Scientist: The target is the ribonuclease VapC from Pseudomonadota: MIVVDTSVWIFALRDVQRESVAKLHRATAQGKILLGDMVLLEVLRGAHDDRHATFLETHLRKYPIVPMMDDRLAVAAAANYRHLRARGITIRALADLIIATFCIEHGHMLLHDDRDFLPMAEYLGLQLA

The starting binder is a nanobody: EVQLVESGGGLVQPGRSLTLSCAASGFTFEFSAMGWYRQAPGKQRELVAAIFDGATLYADSVKGRFTISRDNAKNSIYLQMNSLRPEDTALYYCARISQLDLSEDYLYWGQGTQVTVSS

A model of the two together, with the target as the first chain:
Amino acid sequence: MIVVDTSVWIFALRDVQRESVAKLHRATAQGKILLGDMVLLEVLRGAHDDRHATFLETHLRKYPIVPMMDDRLAVAAAANYRHLRARGITIRALADLIIATFCIEHGHMLLHDDRDFLPMAEYLGLQLA
Amino acid sequence: EVQLVESGGGLVQPGRSLTLSCAASGFTFEFSAMGWYRQAPGKQRELVAAIFDGATLYADSVKGRFTISRDNAKNSIYLQMNSLRPEDTALYYCARISQLDLSEDYLYWGQGTQVTVSS
Repeated sequence: MIVVDTSVWIFALRDVQRESVAKLHRATAQGKILLGDMVLLEVLRGAHDDRHATFLETHLRKYPIVPMMDDRLAVAAAANYRHLRARGITIRALADLIIATFCIEHGHMLLHDDRDFLPMAEYLGLQLA
Repeated sequence: EVQLVESGGGLVQPGRSLTLSCAASGFTFEFSAMGWYRQAPGKQRELVAAIFDGATLYADSVKGRFTISRDNAKNSIYLQMNSLRPEDTALYYCARISQLDLSEDYLYWGQGTQVTVSS
């Protein structure tokens, strides 16, 4: 399956023409999209009010929504963080670390438009869509 | 090129109904959020209604009276306006919009169609 990062959702919801958004549309047609609950949180927190949040949520719920965090993932994400730190790389957004670790641990690809994921593809085996 | 053409405006008495139409071309209609905005003389343009993939949003001032709909096969959106009031008098614009930035950004506008509610 393909997990779609918040960065791609933001461009898609703004109707911006980008390769990542074109990939989202193709993967949607193939039924390959997973929406992580942390990604849902990041999109909805940007809404102007409850009415706008409901508008966005209704759209996003057409995709399967999965929880991204549990105790086992927390251990794996912490190990990934330390591994990157040992290479001089600090992941500043906890959400990016969790999203990437979820994809690695469940064998999912990540569709992103955020260069902050690139070290995790290079050193941790994150597969990119 | 993106084109949005509004129609269906006119002069009507209070309490009557109108249906506005907007025909769109030049983009992938089914992937775009669409909306209706209006601007009364001397006022700022305001969102009336938005629609994407079955999800709808309405301004408080029109909720329960107006209904937005879309037909992807015809590349069109509609605004059914019931129980019209003098304060609904405005130039109504069809827009291709950002779902994320409803109140601030709109990507393209039509020319507008005038609705005048007067006895």

Where do they meet?

Colleague: All structures and outcomes here come from prediction, not measurement. Numbering is sequential along each chain, with no antibody scheme. The site is mostly helical. The binder's CDR3 lies against target I10, L13 and R14, while CDR2 covers target F55, T58 and H59. Binder D53, D60, R96 and D101 form salt bridges with target K62, R51, D15 and R14, respectively.

Scientist: What does L100→Y in CDR3 do?

Colleague: Predicted binding is greatly improved, and this variant becomes the parent, the design that further replacements build on. Tyrosine keeps leucine's packing against target I10, L13 and R14, and its backbone gains hydrogen bonds to target L13 and H52. Binder Q99 also reaches target L56 and H59, so the ring may seat the whole loop better.

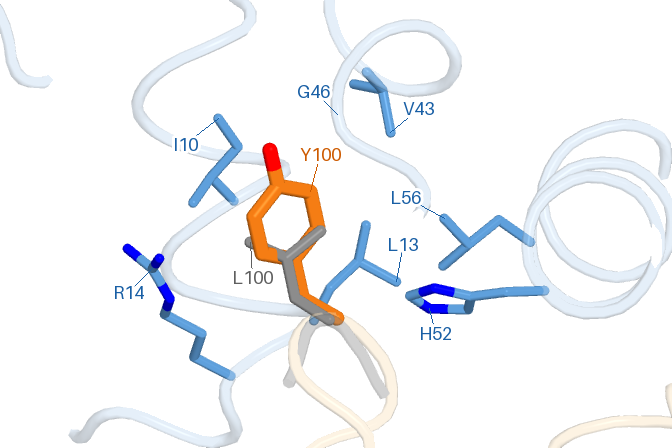
L100→Y near target I10, L13 and R14, with the old side chain gray, the new one orange and target residues blue. In every panel, a dashed line is a polar contact in that particular model; the discussion ignores those that don't recur across predictions.

Scientist: And F52→L with A55→S, in CDR2?

Colleague: The pair ranks far worse. In the parent, F52 rests on target H59, and A55 on target F55, T58 and H59. The variant has no reliably predicted placement, so its contacts are unknown.

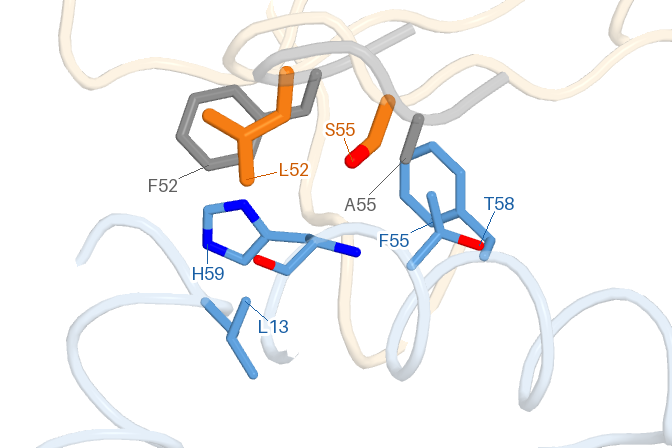
F52→L and A55→S beside target F55, T58 and H59.

Scientist: How about Y100→A with D101→E?

Colleague: Predicted affinity is much lower, with no dependable structure. Alanine removes the ring lying on target I10, L13 and R14, while glutamate keeps the charge but lengthens the side chain paired with target R14. Either could be responsible.

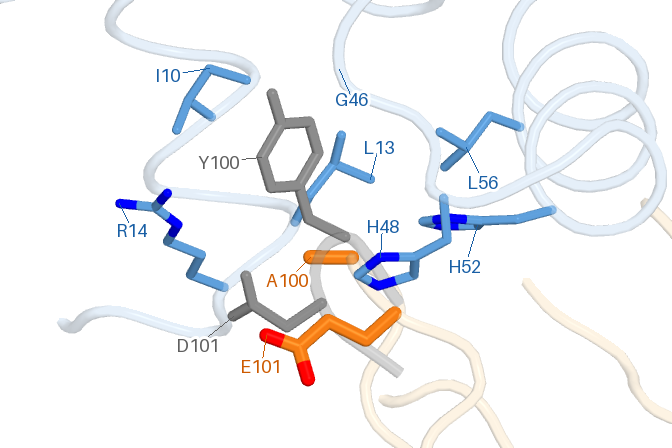
Y100→A and D101→E near target L13, R14 and H48.

Scientist: What happens with F52→Y, S98→M and Y100→I together?

Colleague: They come out far behind, and the binder's position is uncertain. They add a hydroxyl near target H59, enlarge a residue that only grazes target L13 and R14, and remove the ring at binder position 100. Their effects cannot be separated.

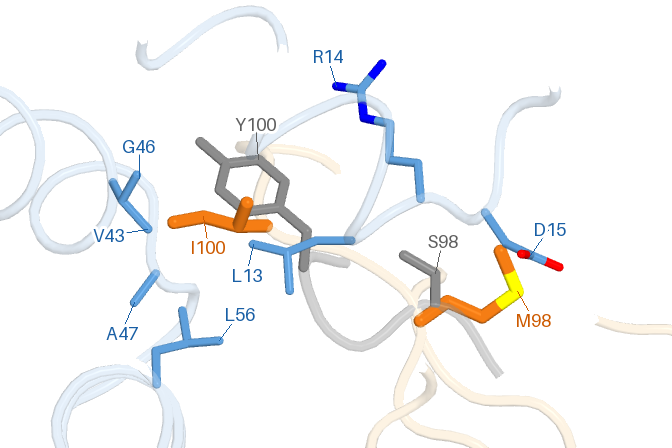
S98→M and Y100→I with target L13, R14 and D15.

Scientist: And Q99→V in CDR3?

Colleague: Predicted binding is essentially unchanged, so the parent stays. Valine keeps the backbone hydrogen bonds to target L13 and H52 but gives up glutamine's contacts with target L56 and H59. Binder D53 now hydrogen-bonds to that histidine, one of several gains and losses that may cancel out.

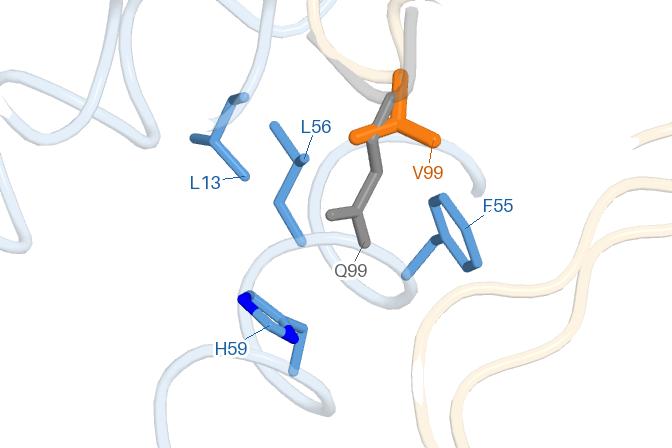
Q99→V among target L13, F55, L56 and H59.

Scientist: What does F52→L do alone?

Colleague: It is expected to hurt badly, and no trustworthy complex emerges. In this parent, the aromatic ring against target H59 seems important.

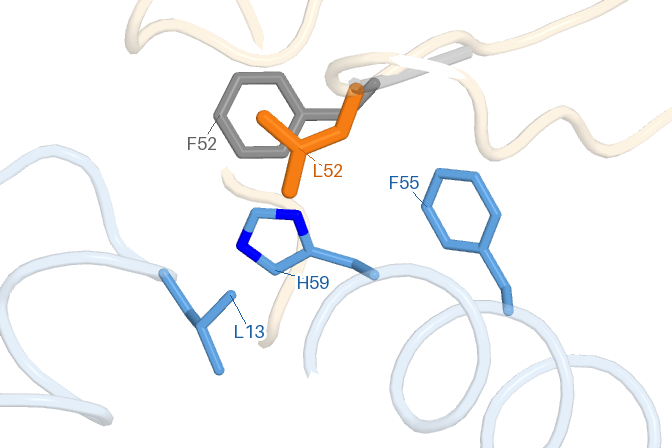
F52→L next to target F55 and H59.

Scientist: How does A50→L with R96→K fare?

Colleague: It ranks far worse, without a reliable structure. Binder A50 touches target F55 in the parent, and R96 pairs with target D15. Lysine stays positive but may lack arginine's reach, though the leucine could also contribute.

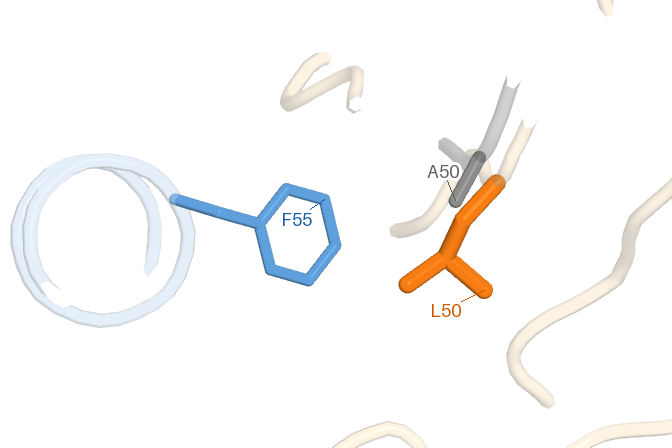
A50→L beside target F55.

Scientist: And Q99→L?

Colleague: Predicted binding is sharply reduced. Leucine keeps the same contacts as valine, so those don't explain the gap. However, valine's compensating gains are absent, and binder L102 comes off target F55. Leucine's shape may disturb its neighbours.

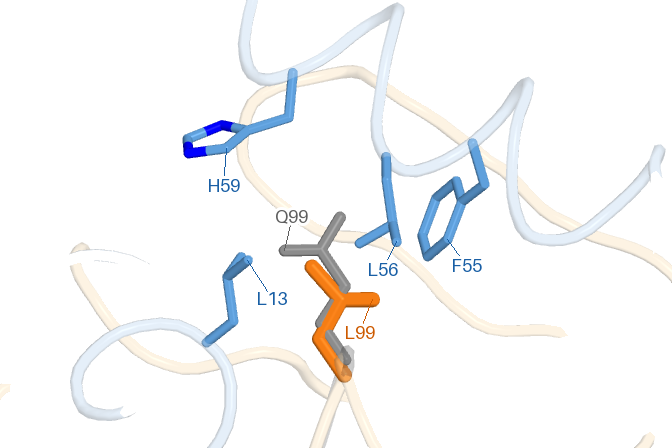
Q99→L among target L13, F55, L56 and H59.

Scientist: What about G54→S with R96→I?

Colleague: This variant falls far behind in the prediction and cannot be placed with confidence. Isoleucine cannot form the salt bridge to target D15. Binder G54 only brushes target T58 and K62, but serine might restrict the CDR2 backbone, so the cause remains open.

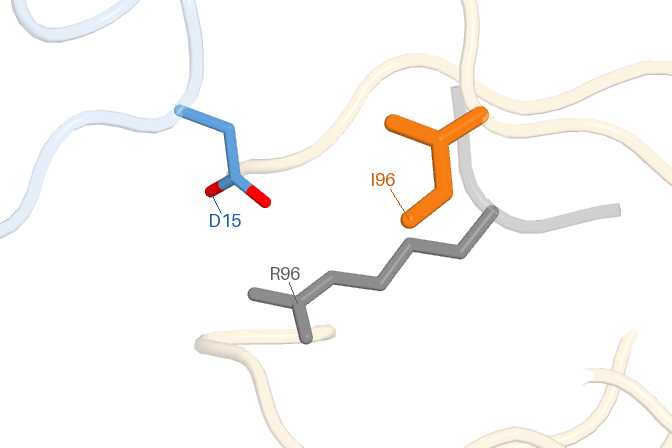
R96→I beside target D15.

Scientist: And L102→N in CDR3?

Colleague: Predicted affinity is far lower. Leucine lies against target H52 and F55, and a polar amide probably suits those rings poorly, although the variant's own contacts are too uncertain to read.

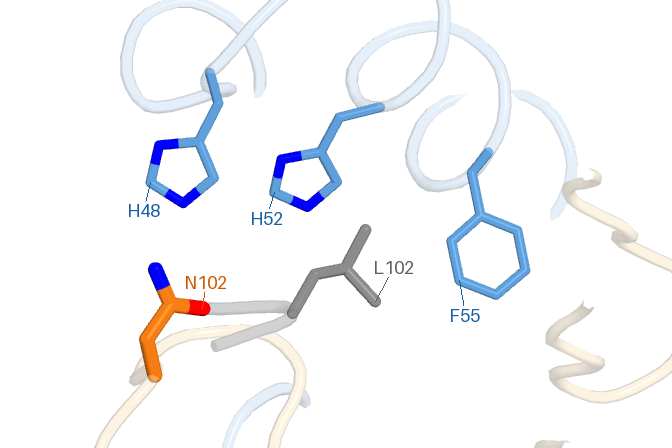
L102→N, laid onto the parent's pose, near target H48, H52 and F55.

Scientist: What if F52→L and Q99→V are combined?

Colleague: Predicted binding is improved, and this becomes the parent. Binder L52 still touches target H59, while V99 releases it and binder D53 hydrogen-bonds to it. Binder Y100 gains a hydrogen bond to the backbone of target V43 and loses one to target H52. Separately, one replacement ranks far worse and the other level. Both original residues contact H59, so what fits at one position plausibly depends on the other.

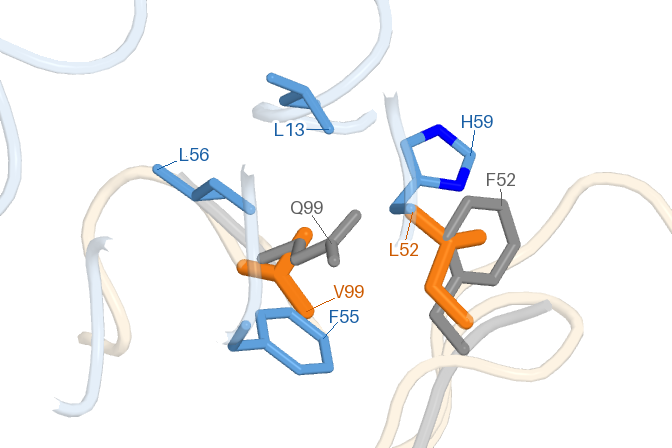
F52→L and Q99→V around target L13, F55 and H59.

Scientist: How do R96→I, Y100→A and D101→L do together?

Colleague: They rank far worse, leaving no credible binding arrangement. They remove the charges that pair with target D15 and R14, plus a ring that now also touches target V43, G46 and L56. No single loss can be blamed.

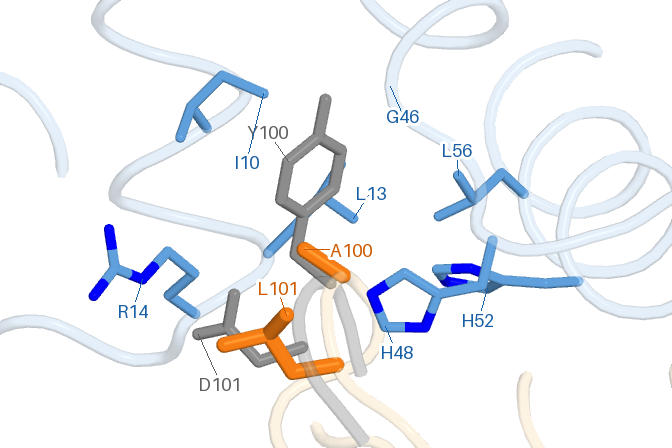
Y100→A and D101→L near target I10, L13 and R14.

Scientist: And A50→L by itself?

Colleague: It ranks about level and is not kept. Leucine presses on target F55, which alanine only skims in this parent, and binder L102 reaches target H48. Binder L57 loses its packing against target R51, perhaps offsetting those gains.

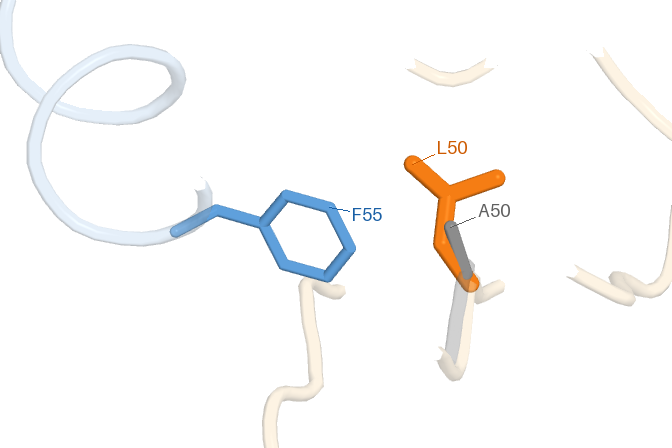
A50→L next to target F55.

Scientist: What about V99→A, E104→A and L107→A in CDR3?

Colleague: They come out ahead in the prediction, and all are carried forward. Binder A99 keeps its backbone hydrogen bonds but leaves target F55, which binder L52 now touches. Binder S32 and Y100 regain hydrogen bonds to target D15 and H52, respectively, though Y100 loses target V43, G46 and L56. Binder positions 104 and 107 make no lasting contact before or after, yet they may share the credit.

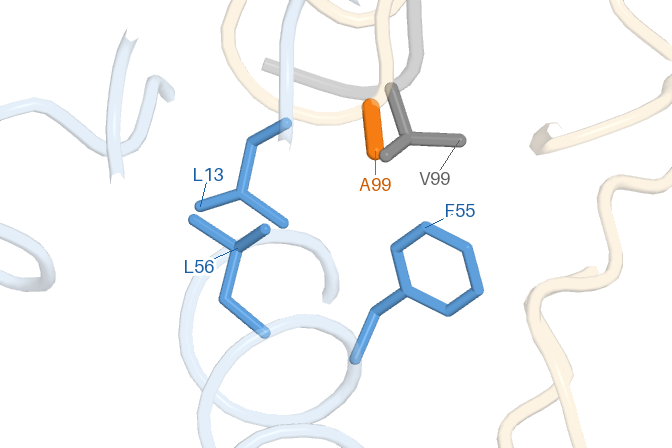
V99→A near target L13, F55 and L56.

Scientist: And Y100→L?

Colleague: Predicted binding is reduced, so tyrosine stays. Leucine makes the same contacts, but binder A99 loses packing against target L13, and binder D101 against target R14. The ring may help by positioning its neighbours.

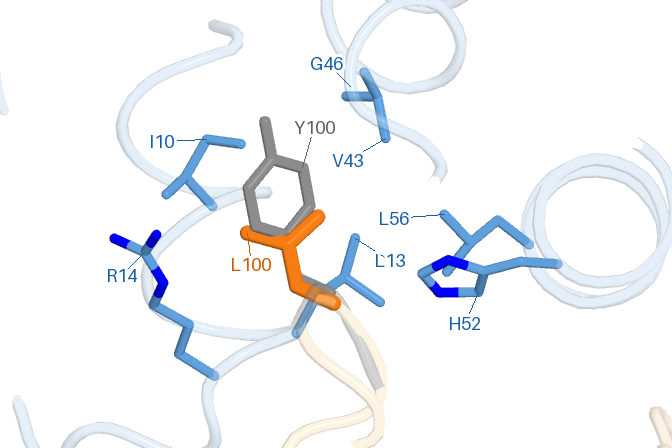
Y100→L near target I10, L13 and R14.

Scientist: Which design ranks best overall?

Colleague: The one carrying F52→L, Q99→A, L100→Y, E104→A and L107→A. It ranks far better than the start, with a confidently predicted interface: EVQLVESGGGLVQPGRSLTLSCAASGFTFEFSAMGWYRQAPGKQRELVAAILDGATLYADSVKGRFTISRDNAKNSIYLQMNSLRPEDTALYYCARISAYDLSADYAYWGQGTQVTVSS

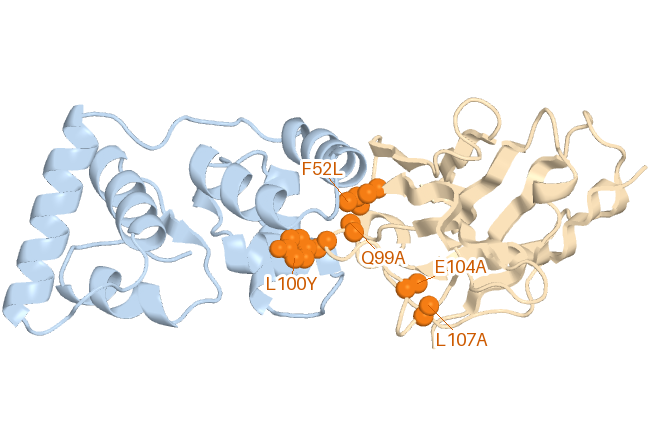
The final complex, with the target pale blue, the binder pale orange and side chains that differ from the start as orange spheres.

Scientist: So what does this target want from a binder?

Colleague: The predictions favor a CDR3 whose backbone at 99 and 100 hydrogen-bonds to target L13 and H52. They prefer tyrosine to leucine at 100, against target I10, L13 and R14, and nonpolar leucine to asparagine at 102, against target H52 and F55. They also favor keeping binder R96 and D101 opposite target D15 and R14, although those residues change only alongside others.

Around target F55 and H59, binder positions 52 and 99 are best chosen together: leucine at 52 does well with a small valine or alanine at 99. Extra bulk at 50 brings no predicted gain. The predictions argue against pairing L52 with Q99, pairing F52 with L99, making 102 polar, or removing the ring at 100.